# Strand and helix contacts between a minibinder and RimP

The starting design was a 67-residue minibinder modelled against the bacterial ribosome maturation factor RimP. It lay with its third strand along an exposed strand of the target and its helix against a target helix.

Target sequence: MEKVEDHVRALLAEHGFKLLEFSQITRNGTTQLRVVSDRETGSISVDECAMLTRELRHLIIEMKLVPDDFRLEVSSPGLDYPLREAWQFKKNIGRLLKVRIPGPKGPKEIRGRLAEYDEQAGLTLRTESQVHQFGQSEVLSAVVLPEFKSPVELKR

Starting design: MKPEFEVAVRRYGDYRLSVEVSRGGVPSPVRIVKYAALDREELIRQSKSLERNARRMERELLEEESR

The predicted pose of the binder on its target:
Amino acid sequence: MEKVEDHVRALLAEHGFKLLEFSQITRNGTTQLRVVSDRETGSISVDECAMLTRELRHLIIEMKLVPDDFRLEVSSPGLDYPLREAWQFKKNIGRLLKVRIPGPKGPKEIRGRLAEYDEQAGLTLRTESQVHQFGQSEVLSAVVLPEFKSPVELKR
Amino acid sequence: MKPEFEVAVRRYGDYRLSVEVSRGGVPSPVRIVKYAALDREELIRQSKSLERNARRMERELLEEESR
Repeated sequence: MEKVEDHVRALLAEHGFKLLEFSQITRNGTTQLRVVSDRETGSISVDECAMLTRELRHLIIEMKLVPDDFRLEVSSPGLDYPLREAWQFKKNIGRLLKVRIPGPKGPKEIRGRLAEYDEQAGLTLRTESQVHQFGQSEVLSAVVLPEFKSPVELKR
Repeated sequence: MKPEFEVAVRRYGDYRLSVEVSRGGVPSPVRIVKYAALDREELIRQSKSLERNARRMERELLEEESR
């Protein structure tokens, strides 16, 4: 794990990409590698995924990281991919989020615009009427909600 | 068995583009997955890009086998 994943992370970093997920599973004698990656600014493109696929394949074969009969998947994060790392929150300041926190009857959902993020102080969400602040340890999940136009605020 | 690939498109808001190059499990396949909330024109453009990249990868895999 650490050996293959570390090489993958380093190659991604050389090209300016973050590793979001890595998995290595051997099934029926075939190694399956899954790499989820994104950029700190903007979104990873199809052409960038393809370039990384080629570079990773060359690296894996050249360094004999796994047996040659392997499968490699390179993927962007899903549209509802959870935000976990500081850089993910930071790049989404100003975006509409759906955040889940614990509650007495299960998770509570809050939808608000991410006004601020700090690794120590946590998240500041603005709703129509309130400002909510959470420590990161209180967050069960956070996702960006897609918007098709410039944000539209209800006029009061 | 022949190499095959697949481009998958999902509904708006959960759009997923993927391509896989394989030949009945030999050679080792590659797969690219892109999620994007795109309008129809951009979705078509990205699908064509995926196909182009898949064909390039297929050719490279076949050349590796010929060596």

Binder P29, R31, V33 and Y35 formed a ladder of backbone hydrogen bonds with target L72, V74 and S76. On the binder helix, Q46 and L50 rested against target V46, S49 and N53 hydrogen-bonded to target D47, and E60 and E64 formed salt bridges with target R54 and R57, respectively. At the periphery, binder Y12 met target F148.

All structures and effects on binding described here were computed, and none was measured. Each candidate was made from the best design available at that point, called the working design, and compared with it.

## The paired strand and the adjacent helix

The first candidate, K34A, was predicted to weaken binding. Binder K34 had hydrogen-bonded to the backbone of target I44 and lain against V46, whereas alanine only grazed target V74, S75 and S76. The pose shifted, and the backbone bonds from binder R31 to target V74 and from binder V33 to target S76 were lost. The long lysine may have helped hold the strand in place, and it was retained.

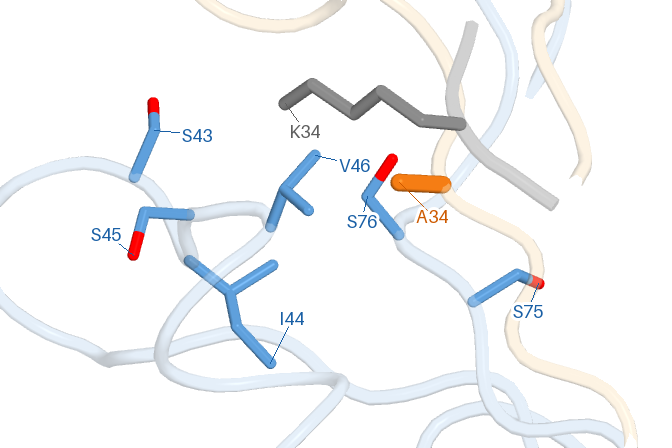
K34A near target I44, V46 and S76, with the old side chain in gray, the new one in orange and target residues in blue. Here and below, any dashes link polar atoms that lie close in one sampled model; a bond that most other predictions lack is treated as absent in the text.

With R31N/R56K, predicted affinity rose sharply. Binder R31 had paired with the backbone of target L72 and V74 and formed a salt bridge with E73, while asparagine made only light contact with target T53, R57 and L72. At binder position 56, lysine remained near the like-charged target R54 but no longer lay against it.

The broader change was a slip of the binder strand by one residue, so that V30, I32, K34 and A36 now supplied the backbone ladder. Because successive side chains on a strand point in opposite directions, this also exchanged their surroundings: binder I32 left target A50 for E73, and binder Y35 settled against target I44, S45 and V46. The new register plausibly accounted for the gain, although neither substitution was tested alone. This candidate became the working design.

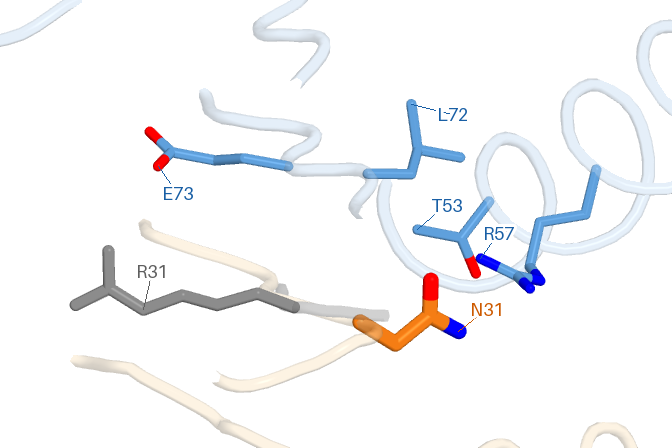
R31N with target T53, R57, L72 and E73.

A36G was predicted to impair binding severely. Binder A36 had made a backbone hydrogen bond to target S76 and sat against G78 and L79, but glycine kept only a faint contact with L79. Nearby, binder L38 lost target V144 and binder L43 lost target F148. Removing the methyl group and freeing the backbone probably loosened this end of the strand.

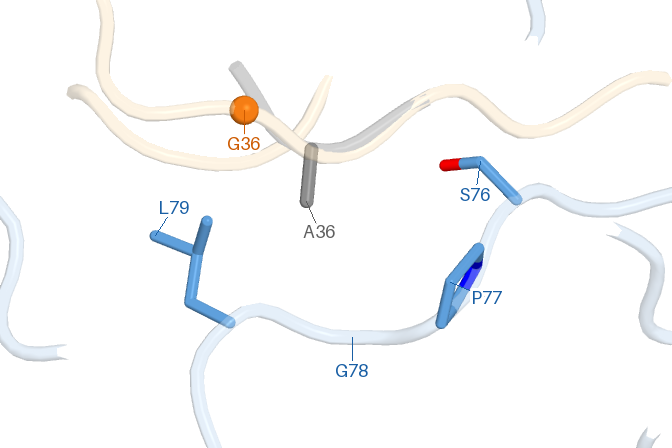
A36G beside target S76, P77, G78 and L79.

Predicted binding was also much weaker with S49V. Binder S49, on the helix, had only brushed target V46 and D47, yet the valine variant could not be placed reliably on the target. So light a contact did not explain the loss. A β-branched side chain may have suited the helix poorly or crowded its approach to the target.

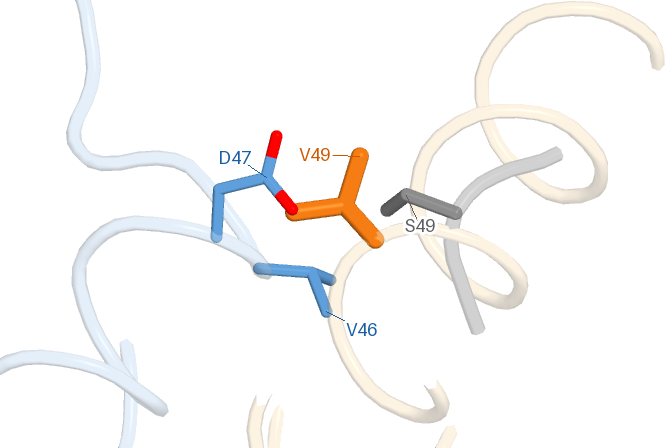
S49V laid onto the earlier design's pose, near target V46 and D47.

V30E was expected to hurt binding greatly. Binder V30 had paired with the backbone of target L72, hydrogen-bonded through its own backbone to target R57, and rested against target R71. With glutamate, no dependable pose emerged, despite the arginines nearby. Valine favors strand geometry, and that property may have mattered more here than an opportunity for charge pairing.

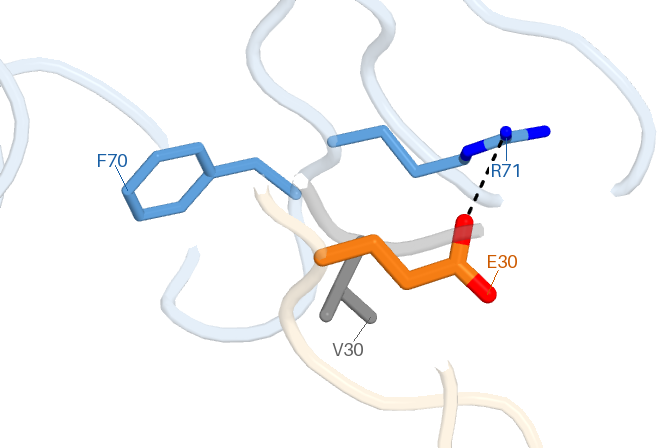
V30E next to target F70 and R71.

## The strand, its adjoining loop and the base of the helix

A37K lowered predicted affinity substantially. Binder A37, in the loop after the strand, had made glancing contact with target L79, P146 and F148, and lysine lay more fully against the latter two. However, the pose shifted: binder P29 and N31 replaced V30 as backbone partners of target L72, recalling the starting register, and the hydrogen bonds from binder S28 and P29 to target R71 disappeared. The local gain apparently came at the expense of the strand's alignment.

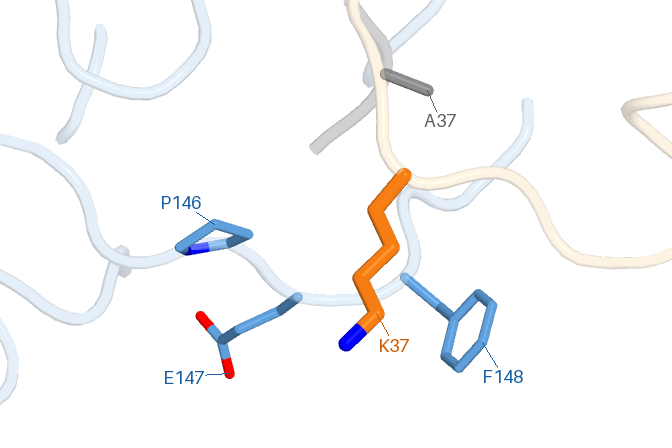
A37K with target P146, E147 and F148.

For I32L, the prediction was much weaker binding. Leucine preserved the backbone bonds of binder I32 to target L72 and V74, as well as its contact with E73. The visible losses were farther along the chain, where binder S28 and P29 no longer bonded to target R71. Isoleucine's β-branching may have steadied the strand, but the local contacts offered little explanation for so large an effect.

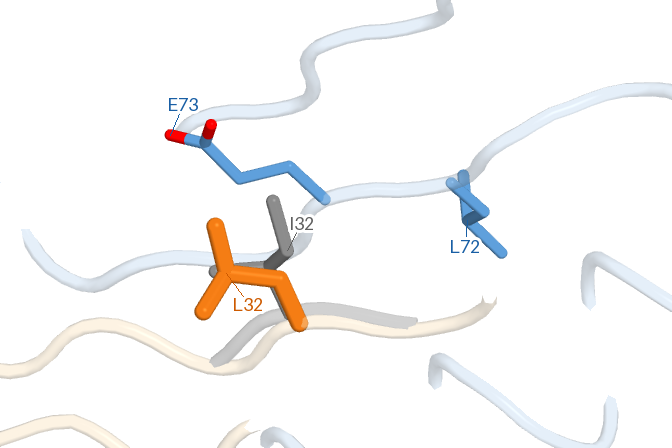
I32L against target L72 and E73.

The combination V30E/S49W was predicted to weaken binding markedly. It replaced the binder valine paired with target L72 and put a bulky ring where serine had skimmed target V46 and D47. The resulting pose was too uncertain to interpret. Since V30E alone had done the same, the effect of the tryptophan could not be judged.

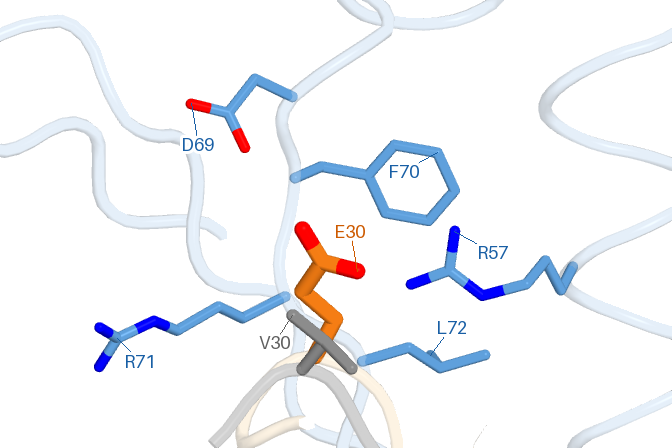
V30E among target R57, D69, F70, R71 and L72.

Predicted affinity fell steeply with D39W. Binder D39 had formed a salt bridge from the loop to target R95, and the variant had no well-defined position on the target. Both the loss of the negative charge and the bulk of tryptophan could have contributed.

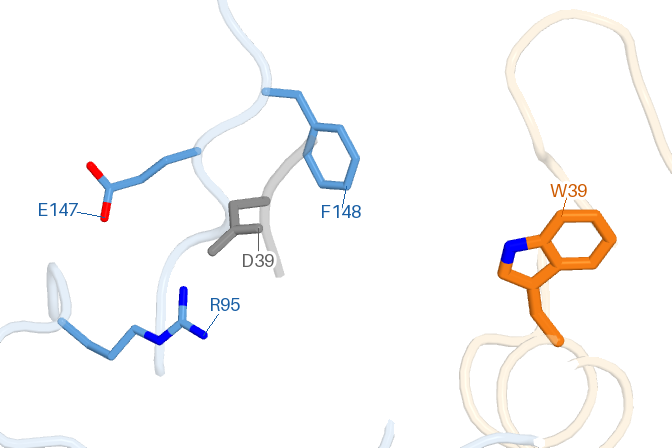
D39W laid onto the earlier design's pose, near target R95, E147 and F148.

Y35L/Q46R was expected to hurt binding badly. Binder Y35 had hydrogen-bonded to the backbone of target I44 while lying against I44, S45, V46 and S76. Binder Q46 had approached the same patch from the helix, touching target S45 and V46 and bonding to the V46 backbone. No trustworthy pose was obtained for the variant. Leucine lacks tyrosine's hydroxyl, and arginine is longer than glutamine and charged, so either might have disturbed this site.

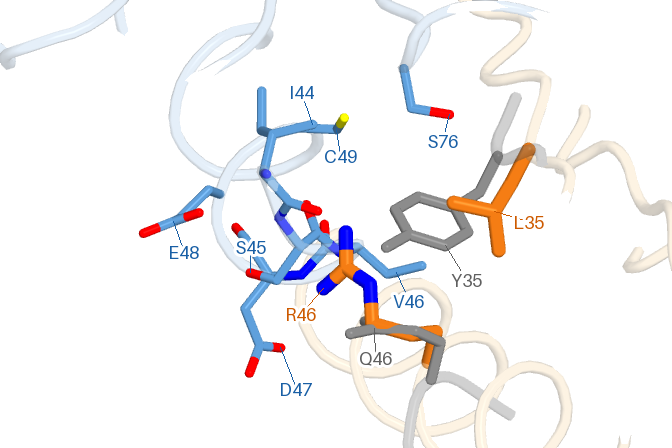
Y35L/Q46R laid onto the earlier design's pose, with target I44 through C49 and S76.

## The flanks of the interface

L61Y was predicted to impair binding. Binder L61, toward the end of the helix, had leaned against target R57, whereas tyrosine found no consistent partner on the target. Leucine presumably fitted the aliphatic part of the arginine better than a rigid ring did.

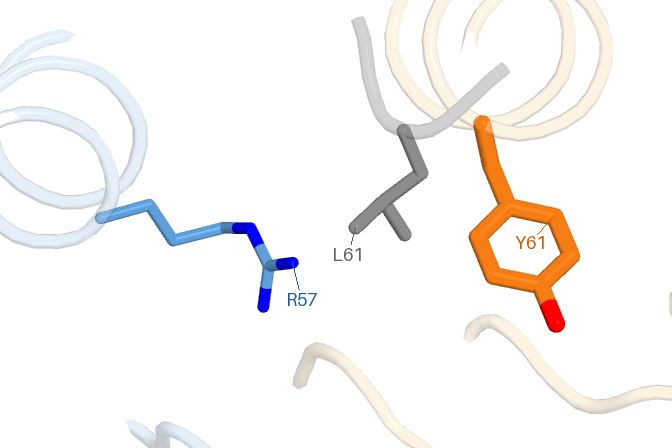
L61Y near target R57.

With L38N, predicted binding was far weaker. Binder L38 had nestled against target R95 and V144 and made a backbone hydrogen bond with E147, but asparagine touched target L79 instead. The salt bridge from binder D39 to target R95 was lost, along with the contacts of binder A36 with target L79 and binder L43 with target F148. These losses suggested that the leucine had anchored the whole loop.

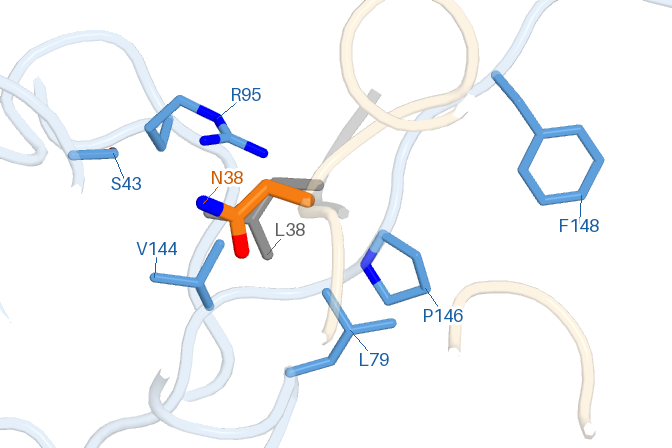
L38N with target L79, R95, V144, P146 and F148.

V30L/L38A brought a large fall in predicted affinity. It removed the β-branched residue paired with target L72 and shortened the side chain that had reached target R95 and V144, leaving no credible pose. Both new residues were nonpolar, which suggested that shape or size mattered at one or both sites. Their contributions could not be separated.

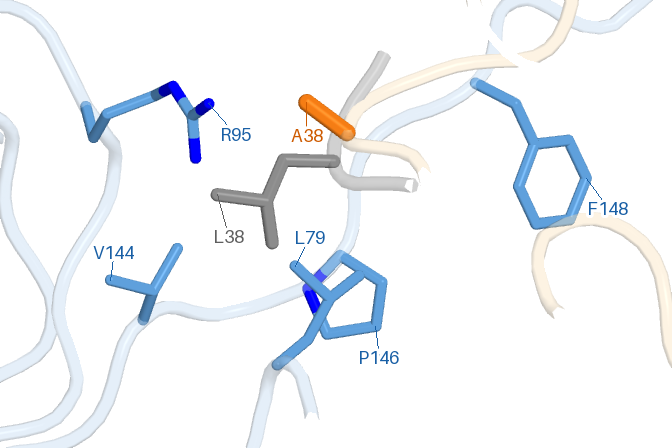
L38A near target L79, R95, V144, P146 and F148.

R23H/N31D was predicted to weaken binding greatly. Binder R23, on the second strand, had formed a salt bridge with target D69 while lying near R71, and histidine made no persistent target contact. Aspartate at binder position 31 engaged target T53 and R57 more closely than asparagine had, forming a salt bridge with R57. Meanwhile, binder L61 lost target R57, and binder S28 and P29 lost their bonds to target R71. The new salt bridge evidently did not compensate, although the decline could not be assigned to either substitution.

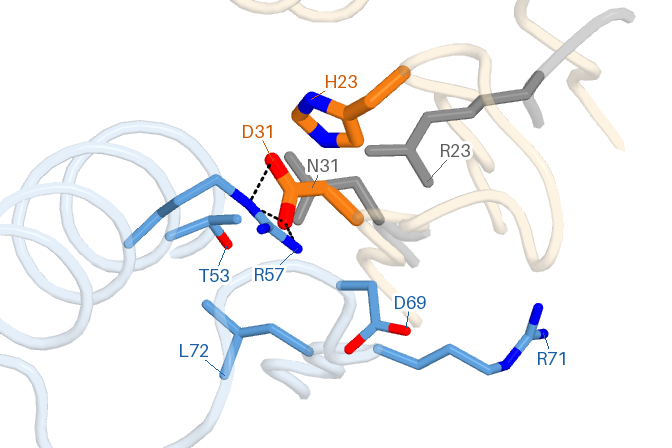
R23H/N31D with target T53, R57, D69, R71 and L72.

S28R was predicted to strengthen binding. Binder S28, in the loop leading into the paired strand, had hydrogen-bonded to target R71, and arginine lay against that residue instead. This brought like charges together, but arginines can stack through their flat guanidinium groups, and the larger contact surface may have outweighed the repulsion. The candidate, carrying R31N/R56K and S28R, became the working design.

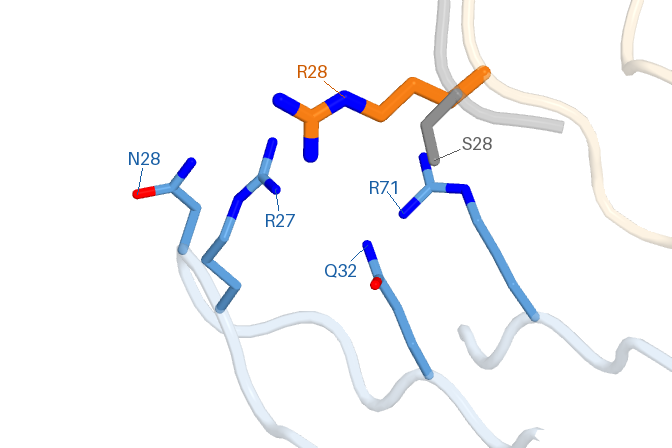
S28R beside target R27, N28, Q32 and R71.

## The surfaces facing the target helix

Predicted affinity dropped sharply with M57F. Binder M57 had rested on target A50, and phenylalanine reached both A50 and T53. Contacts on either side were lost, those of binder N53 with target V46 and binder E64 with target I61. The rigid ring may have wedged the helices apart where the flexible methionine had fitted between them.

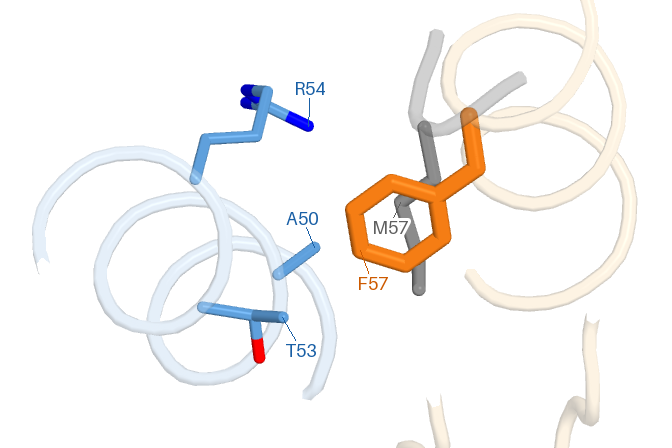
M57F against target A50, T53 and R54.

V33I/M57F was expected to hurt binding considerably. Isoleucine extended the contact of binder position 33 from target C49 to A50, and phenylalanine again met target A50 and T53. Binder S49 gained contacts with target V46 and D47, but binder K34 exchanged its backbone bond to target V74 for one to S75, and binder N53 and L61 lost target V46 and R57, respectively. V33I did not rescue M57F, and its effect alone remained unknown.

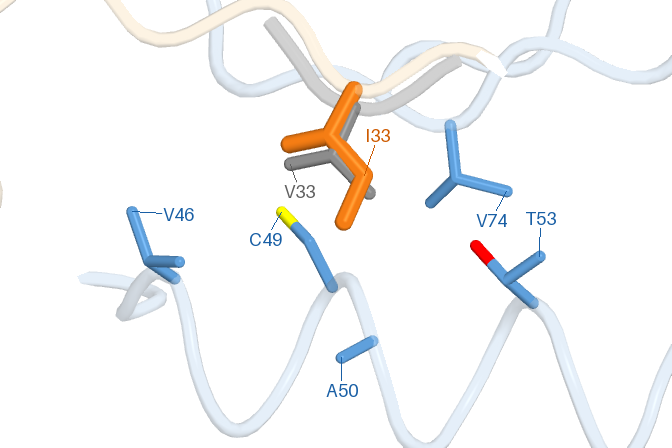
V33I with target V46, C49, A50, T53 and V74.

For N53Q, predicted binding was weaker. Binder N53 had hydrogen-bonded to target D47 and lain against V46, D47 and A50. Glutamine kept the bond and added one to target R54, but gave up V46. On the strand, binder K34 lost its salt bridge with target E73, and its backbone bond moved from target V74 to S75. The extra methylene may have displaced the helix enough to disturb the strand pairing.

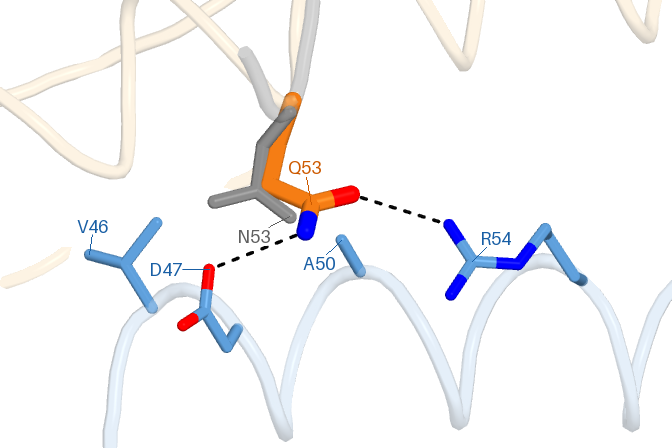
N53Q near target V46, D47, A50 and R54.

Y35H/M57F was predicted to impair binding severely. Histidine at binder position 35 retained only target S76, losing the hydrogen bond to I44 and the contacts with I44, S45 and V46. Phenylalanine once more lay against target A50 and T53, and binder R28 and P29 parted from target R71. The shorter ring seemed unable to span the tyrosine's site, but M57F alone had already caused a large predicted loss, so the cost of Y35H was unresolved.

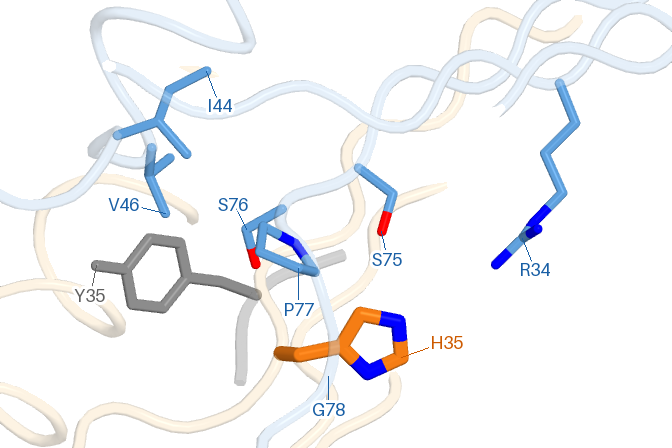
Y35H with target I44, V46, S75, S76, P77 and G78.

## What RimP asked of a binder

The best design overall carried S28R/R31N/R56K. Its interface was modelled with confidence, and its predicted binding was far stronger than that of the starting design.

Final design: MKPEFEVAVRRYGDYRLSVEVSRGGVPRPVNIVKYAALDREELIRQSKSLERNARKMERELLEEESR

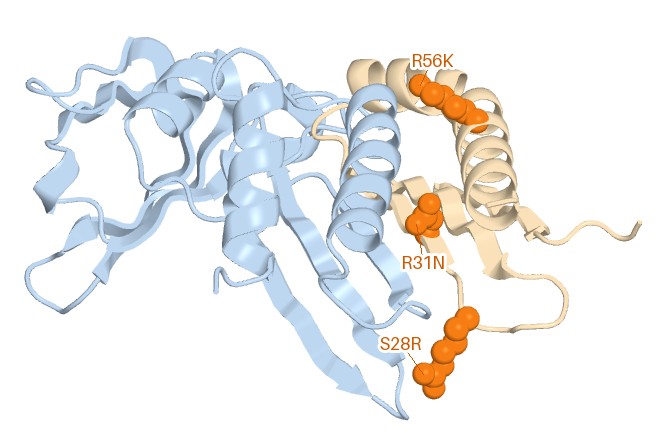
The final complex, with the target in pale blue, the binder in pale orange and the side chains that differ from the start as orange spheres.

The predictions favored, above all, a strand paired with target L72, V74 and S76 through binder positions 30, 32, 34 and 36. They preferred β-branched V30 and I32, and alanine over glycine at position 36, against target L79. In this register, binder K34 formed a salt bridge with target E73, N31 hydrogen-bonded to target R57, and Y35 supplied a long aromatic side chain whose hydroxyl could reach the backbone of target I44.

At one end of the strand, the predictions favored arginine over serine at binder position 28, against target R71. At the other, they favored a small A37, a hydrophobic L38 against target R95 and V144, and an acidic D39 opposite R95. On the binder helix, they preferred a small S49, a short polar N53 at target D47, a flexible M57 over target A50 and an aliphatic L61 against target R57. Binder Q46, R52 and E64 completed this face with polar contacts to target V46, D47 and R57, respectively.

The predictions argued against aromatic rings at binder positions 39, 57 and 61, and against substitutions that disturbed this strand register or loosened the loop after it. An added contact was a poor guide by itself: A37K, M57F and N53Q each gained one locally while others were lost elsewhere, and each was predicted to weaken binding.